A phenylalanine on a beta strand lay amid the site on excinuclease ABC subunit C, a bacterial DNA repair protein, flanked by polar loops and charged helices. The binder was a nanobody, numbered here sequentially rather than by an antibody scheme. Nothing was measured: every structure and outcome was a computed prediction.

Target: MNPVRDNQFYYVYVLRSQKNKIWYTGFTIDLRKRFKEHNNNKIGWTKNRGPFELIYYEACKDIADAKLREKYLKSGMGKRYLKNRLKRFLSLTG

Starting nanobody: QVQLVESGGGLVQAGGSLRLSCAASGSIPFIESEGWYRQAPGKQRELVAAILSNGRAVYADSVKGRFTLSRDNAKNTVYLQMNSLKPEDTAVYYCNVHADDDYWGQGTQVTVSS

Here is the predicted structure of the unmutated complex.
């Protein structure tokens, strides 16, 4: 019996609507699948607000750490942090 | 307007068992995780067990081998089977579903007497 290796990552990600430039922050275990779901207008808040581009993500190994990070990045402080961290991208794509 | 309703809590002797149920009153699309948290008096709420969207379950170290999480898709219900209960398991247990947002039940008290 092989020991189970835990390669599960937990993602916190930020989408930007190409329609109105509003940000959506979320948590997922499968980033590619969730991004496609948001762009197919199948998920609540992002329904009819697409198309979206993925502008940022983080990955970590603990689900509680990821959920706390999602909460922070949804906050005003977290959004300010990300706007400063991504300011070159945002100025070039604005 | 989805509501999560927990049931199955109560008072039990150490070494005993309880089965918690969490029924959702509606459909939540694209769930990332669903399971149980607990909070003892004066402590922070902590994860007990969760089923991830890929079907894999994760457990807190303190409950591994004693607690089993399962779900009944037809009833839209998640169960936590708690065996070999210890006084340290005494807490309010909260059902949680994480999707676009976090959904929480109102909590059910579990008390384990020595």

Each mutant was made from the incumbent, the best design up to that point, and compared with it.

L52N changed a CDR2 leucine that lay against the target's Q8, Y10 and I29. The mutant was predicted to bind less strongly than the incumbent. No reliable pose emerged, but a polar amide probably covered the tyrosine and isoleucine poorly.

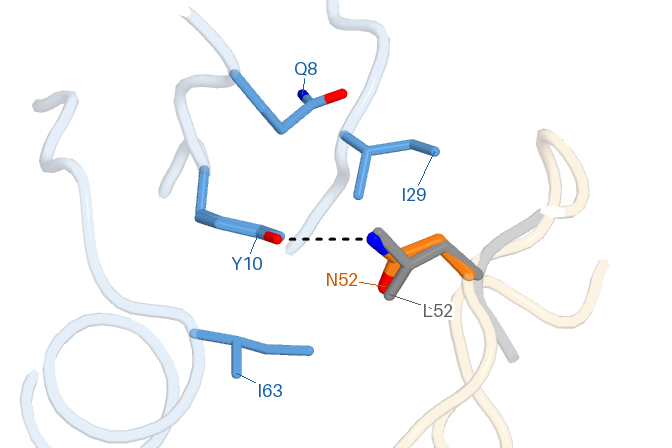
L52N beside target Q8, Y10 and I29, with the old side chain gray, the new one orange and target residues blue. Each close-up shows one of several predicted models, with close polar atoms joined by dashes; the text counts only contacts that most of the models share.

D100S shortened a CDR3 aspartate that hydrogen-bonded to target Y24. The computed result was parity in binding, and the swap was not kept. Serine rested against Y24 instead, suggesting that the hydrogen bond was dispensable.

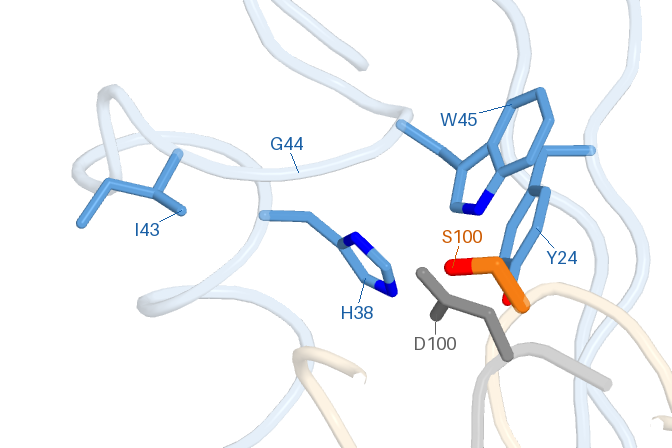
D100S with target Y24, H38 and W45.

N54V replaced a CDR2 asparagine that hydrogen-bonded to target Q8 and touched I29. Predicted binding was down. The complex could not be placed with confidence; valine's inability to make that side-chain bond was a plausible cause.

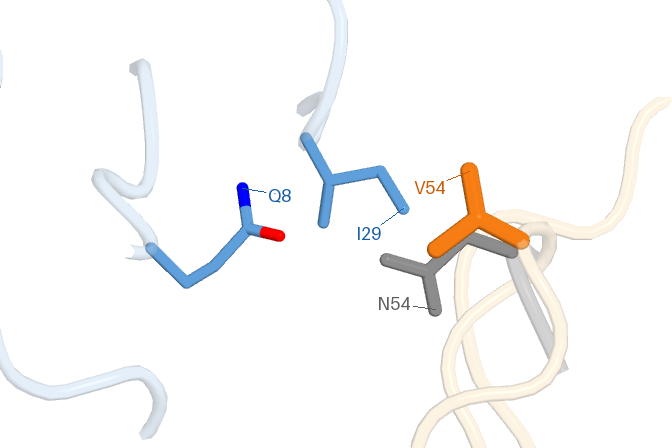
N54V with target Q8 and I29.

E32W altered a CDR1 glutamate that lay on target F27 and T28, hydrogen-bonded to T28 and the I29 backbone, and formed a salt bridge with R34. Modelled engagement was greatly reduced. There was no dependable pose to inspect, though the indole was probably too bulky for this polar niche.

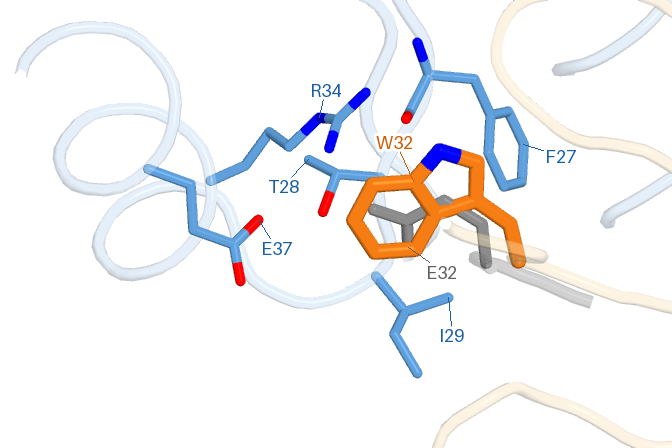
E32W with target F27, T28, I29 and R34.

F30Y added a hydroxyl to a CDR1 ring that contacted target E37, K42 and I43, while its backbone hydrogen-bonded to R34. Carrying it, the binder was expected to attach more firmly, and this mutant became the incumbent. Tyrosine kept those contacts except K42. A hydroxyl might suit such polar surroundings, but no new bond explained the gain.

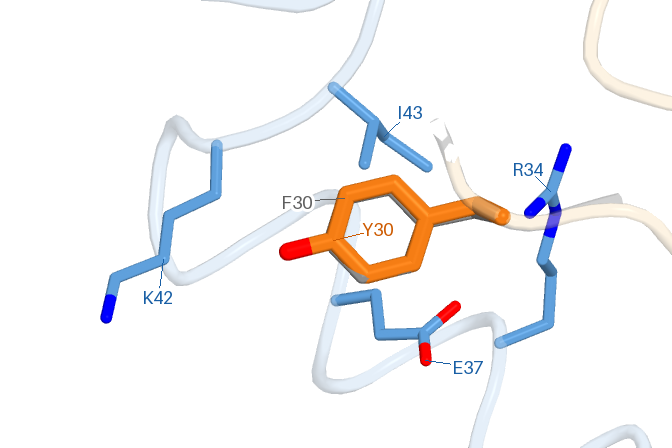
F30Y with target R34, E37, K42 and I43.

R56K exchanged a CDR2 arginine that formed a salt bridge with target D6 in the incumbent. The mutant was predicted to bind about as strongly and was set aside. Lysine only grazed D6, while binder V58 reached target I63 and binder D100 bonded to the W45 backbone. The bridge either mattered little or was compensated for.

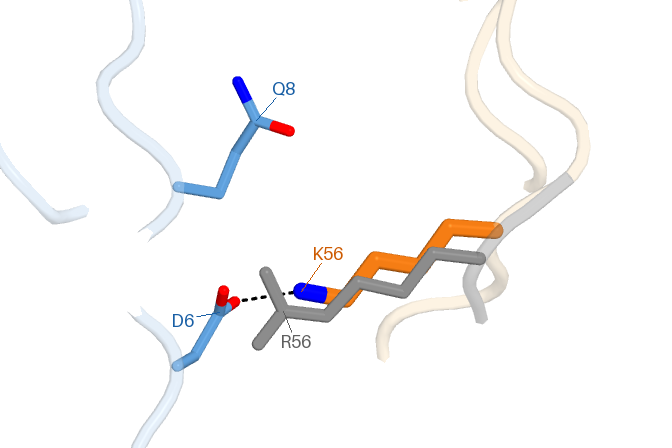
R56K with target D6 and Q8.

D100N neutralized the CDR3 aspartate, which by then paired with target R34 as well as bonding to Y24. The computed result was a loss in binding. Asparagine hydrogen-bonded to both, and its backbone to target K74. The missing charge was an incomplete explanation, since neutral serine had been tolerated, albeit before F30Y.

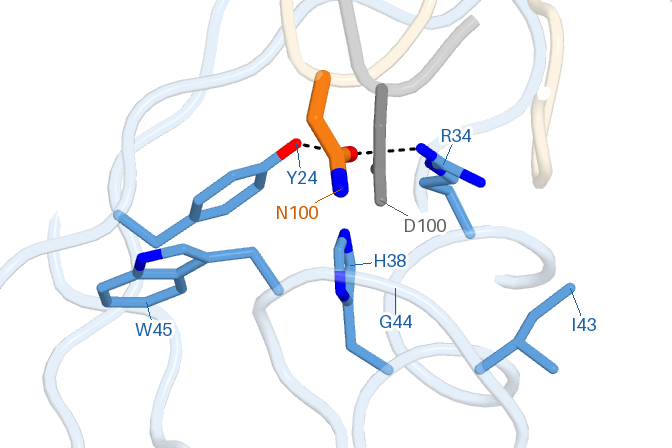
D100N with target Y24, R34 and H38.

D100Y put a ring in place of that same partner of Y24 and R34. Predicted binding was flat, so aspartate stayed. Tyrosine lay against target Y24, R34 and H38 and bonded to Y24 through a backbone contact. Elsewhere, binder V58 met target I63, and binder E32 came near the like-charged target E37. The ring's packing may have offset the lost salt bridge.

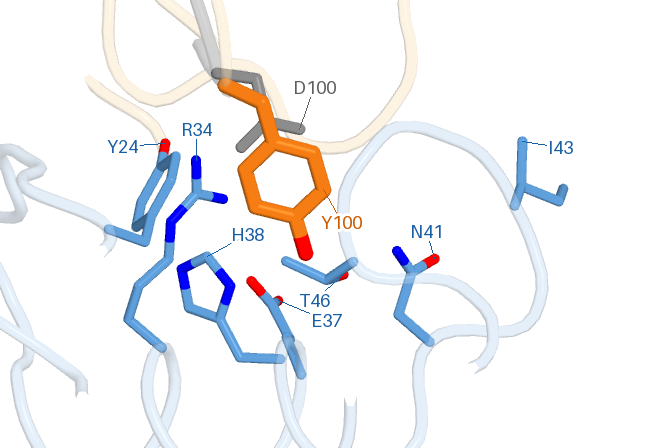
D100Y with target Y24, R34 and H38.

A99D introduced an acid at a CDR3 alanine that just brushed target R34. Modelled engagement was reduced. The aspartate found no lasting partner, although the neighboring D100 gained a backbone bond to target K74. An unpaired charge in an already acidic loop was the likely cost.

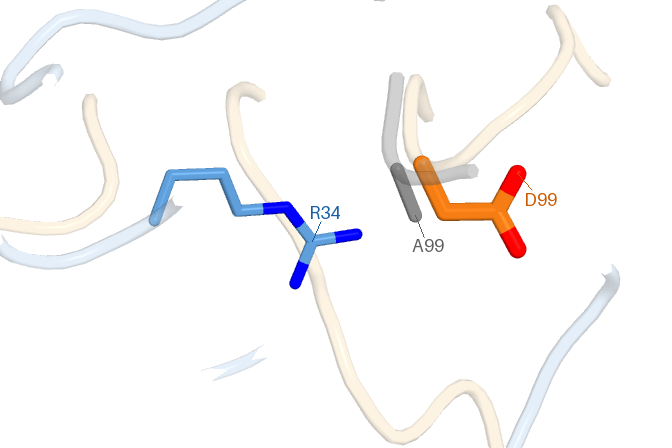
A99D with target R34.

L52R placed a long, charged side chain where leucine covered target Y10 and I29. The binder was expected to attach far less firmly. As with asparagine, no trustworthy pose resulted, and both swaps suggested that this patch preferred a nonpolar partner.

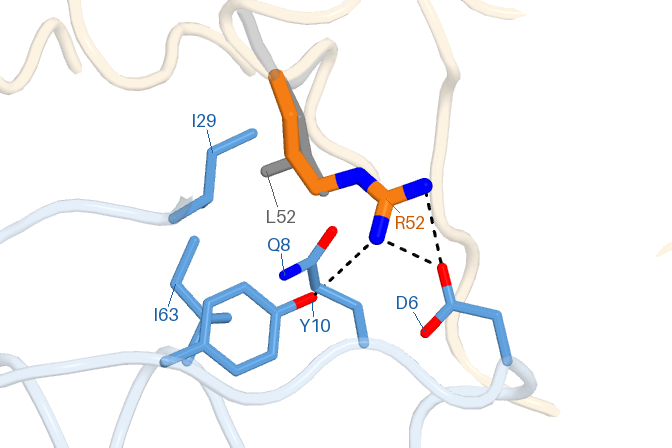
L52R with target Q8, Y10 and I29.

E32Q removed the charge from the glutamate that touched target F27, T28 and R34, bonded to T28 and the I29 backbone, and paired with R34. The mutant was predicted to bind more strongly and became the incumbent. Glutamine kept the F27 and T28 contacts, including the T28 hydrogen bond, but gave up those to I29 and R34. Binder D100 gained packing and a hydrogen bond at target W45, while binder Y30 left I43, N54 lost its Q8 bond and H98 stopped packing against K67. Unlike tryptophan, glutamine preserved the shape, and it may have eased repulsion from target E37.

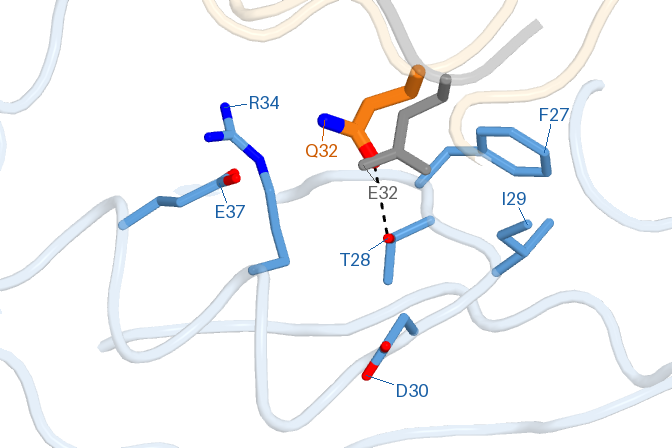
E32Q with target F27, T28, R34 and E37.

Y30F took the hydroxyl off the tyrosine, then resting on target R34 and E37. The computed result was parity in binding, and tyrosine stayed. Phenylalanine kept both contacts and added N41 and I43; binder H98 regained packing on target K67, and D100 lost its backbone bond to Y24. With Q32 present, the ring seemed to matter more than the hydroxyl.

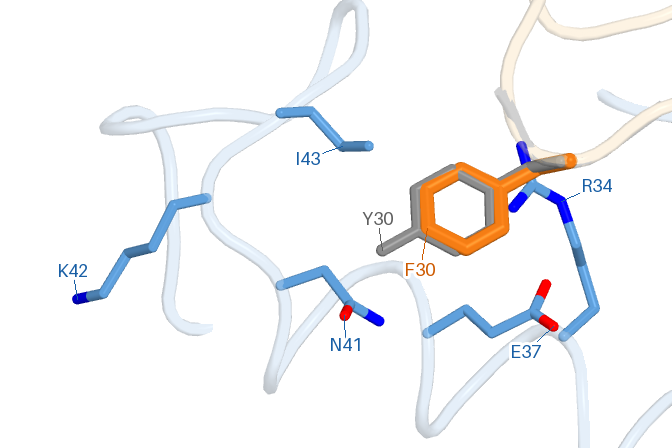
Y30F with target R34, E37, N41 and I43.

A57F+A99G changed a CDR2 alanine with no persistent target contact and a CDR3 alanine that skimmed target Y24. Predicted binding was up, and both swaps entered the incumbent. Neither new residue touched the target steadily. Binder Y30 regained target I43, Q32 bonded to the I29 backbone and framework Y37 settled against K67. Meanwhile, binder S33 lost its K67 bond, and D100 lost its R34 bridge and W45 backbone bond. The benefit was probably indirect, perhaps through loop shape, and could not be assigned to either swap.

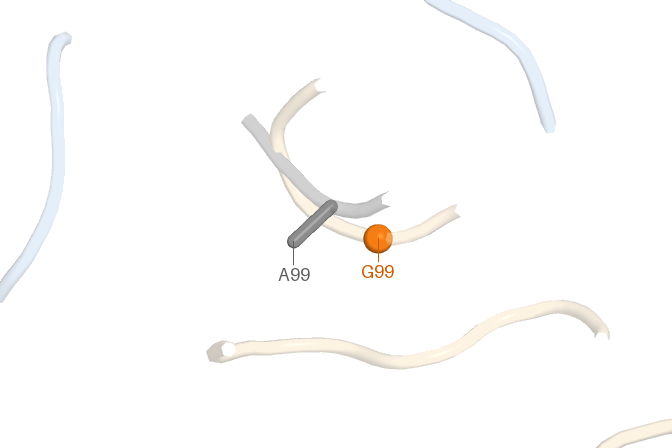
A99G, with no target residue close enough to be drawn.

S33W+H98G enlarged a CDR1 serine in light contact with target F27, I63 and K67, and removed a CDR3 histidine that lay on F27 and hydrogen-bonded to K67 and E70. Modelled engagement was greatly reduced. Tryptophan reached I63, but glycine held nothing. Binder Y37 and N96 lost their K67 contacts and L52 left Q8, although D100 recovered its R34 bridge and W45 bond. Losing the histidine, crowding by tryptophan or both could have been responsible.

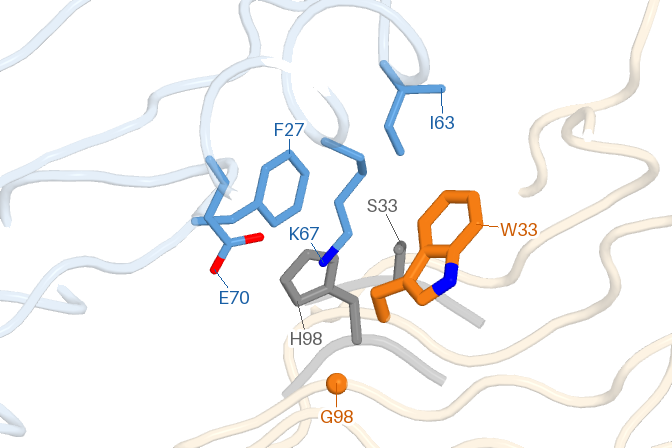
S33W+H98G with target F27, I63, K67 and E70.

Y30F was tried again, now that the tyrosine hydrogen-bonded to target N41 and lay against R34, E37, N41 and I43. The binder was expected to attach about as firmly, and tyrosine was retained. Phenylalanine kept all the packing, so the N41 bond apparently added little.

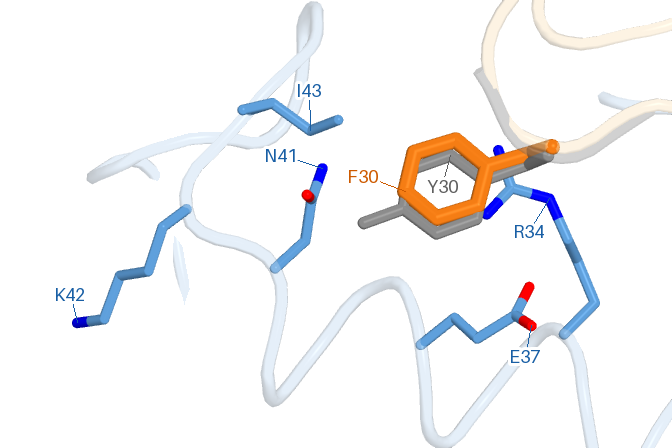
Y30F with target R34, E37, N41 and I43.

H98Q changed only the histidine that covered target F27 and bonded to K67 and E70. The mutant was predicted to bind less strongly. Glutamine kept F27 and K67 but missed E70, and binder D101 lost its salt bridge to target K74. The imidazole ring probably held its polar atoms in a way that a flexible amide could not.

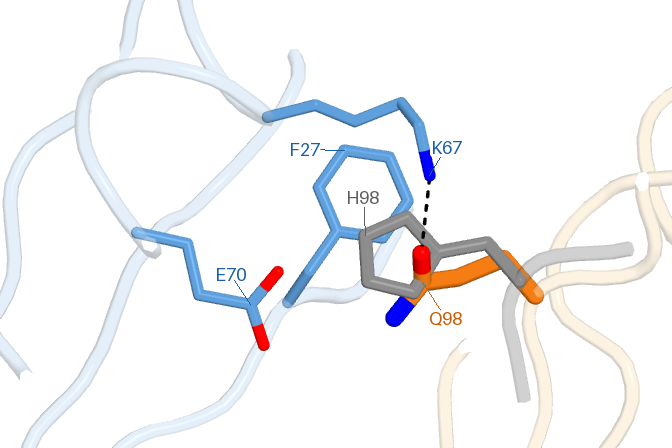
H98Q with target F27, K67 and E70.

The best design overall carried F30Y+E32Q+A57F+A99G. It was predicted to bind far better than the start, with moderate confidence in the modelled interface.

Final nanobody: QVQLVESGGGLVQAGGSLRLSCAASGSIPYIQSEGWYRQAPGKQRELVAAILSNGRFVYADSVKGRFTLSRDNAKNTVYLQMNSLKPEDTAVYYCNVHGDDDYWGQGTQVTVSS

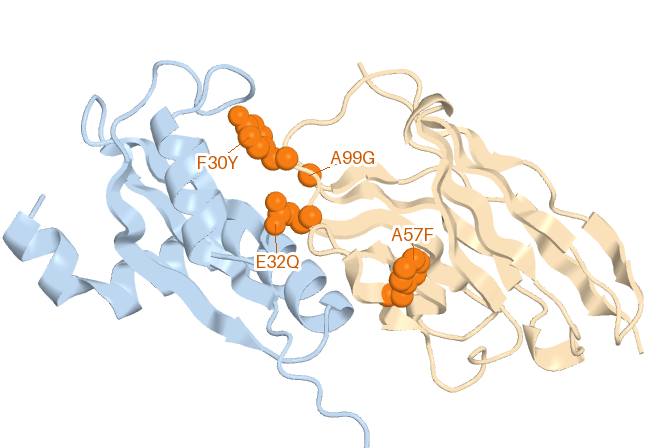
The final complex, with the target pale blue, the binder pale orange and side chains that differ from the start as orange spheres.

The predictions favored a binder that covered target F27 with glutamine at 32, bonded to T28 and the I29 backbone, and histidine at 98, bonded to K67 and E70. They favored leucine at 52 over the target's Y10 and I29, and asparagine at 54 beside Q8. An aromatic ring at 30 suited target R34, E37, N41 and I43, with tyrosine ahead at first and phenylalanine its equal later. Binder F57 and G99 were supported only as a pair.

The final model also paired binder R56, D101 and D102 with target D6, K74 and K67, respectively, though D102 sat near the like-charged E70. Salt bridges were a poor guide to predicted strength, since those at binder positions 32, 56 and 100 could each be given up without loss. The predictions argued against polar or charged residues at 52, valine at 54, tryptophan at 32, glutamine at 98, aspartate at 99, asparagine at 100 and the S33W+H98G pair.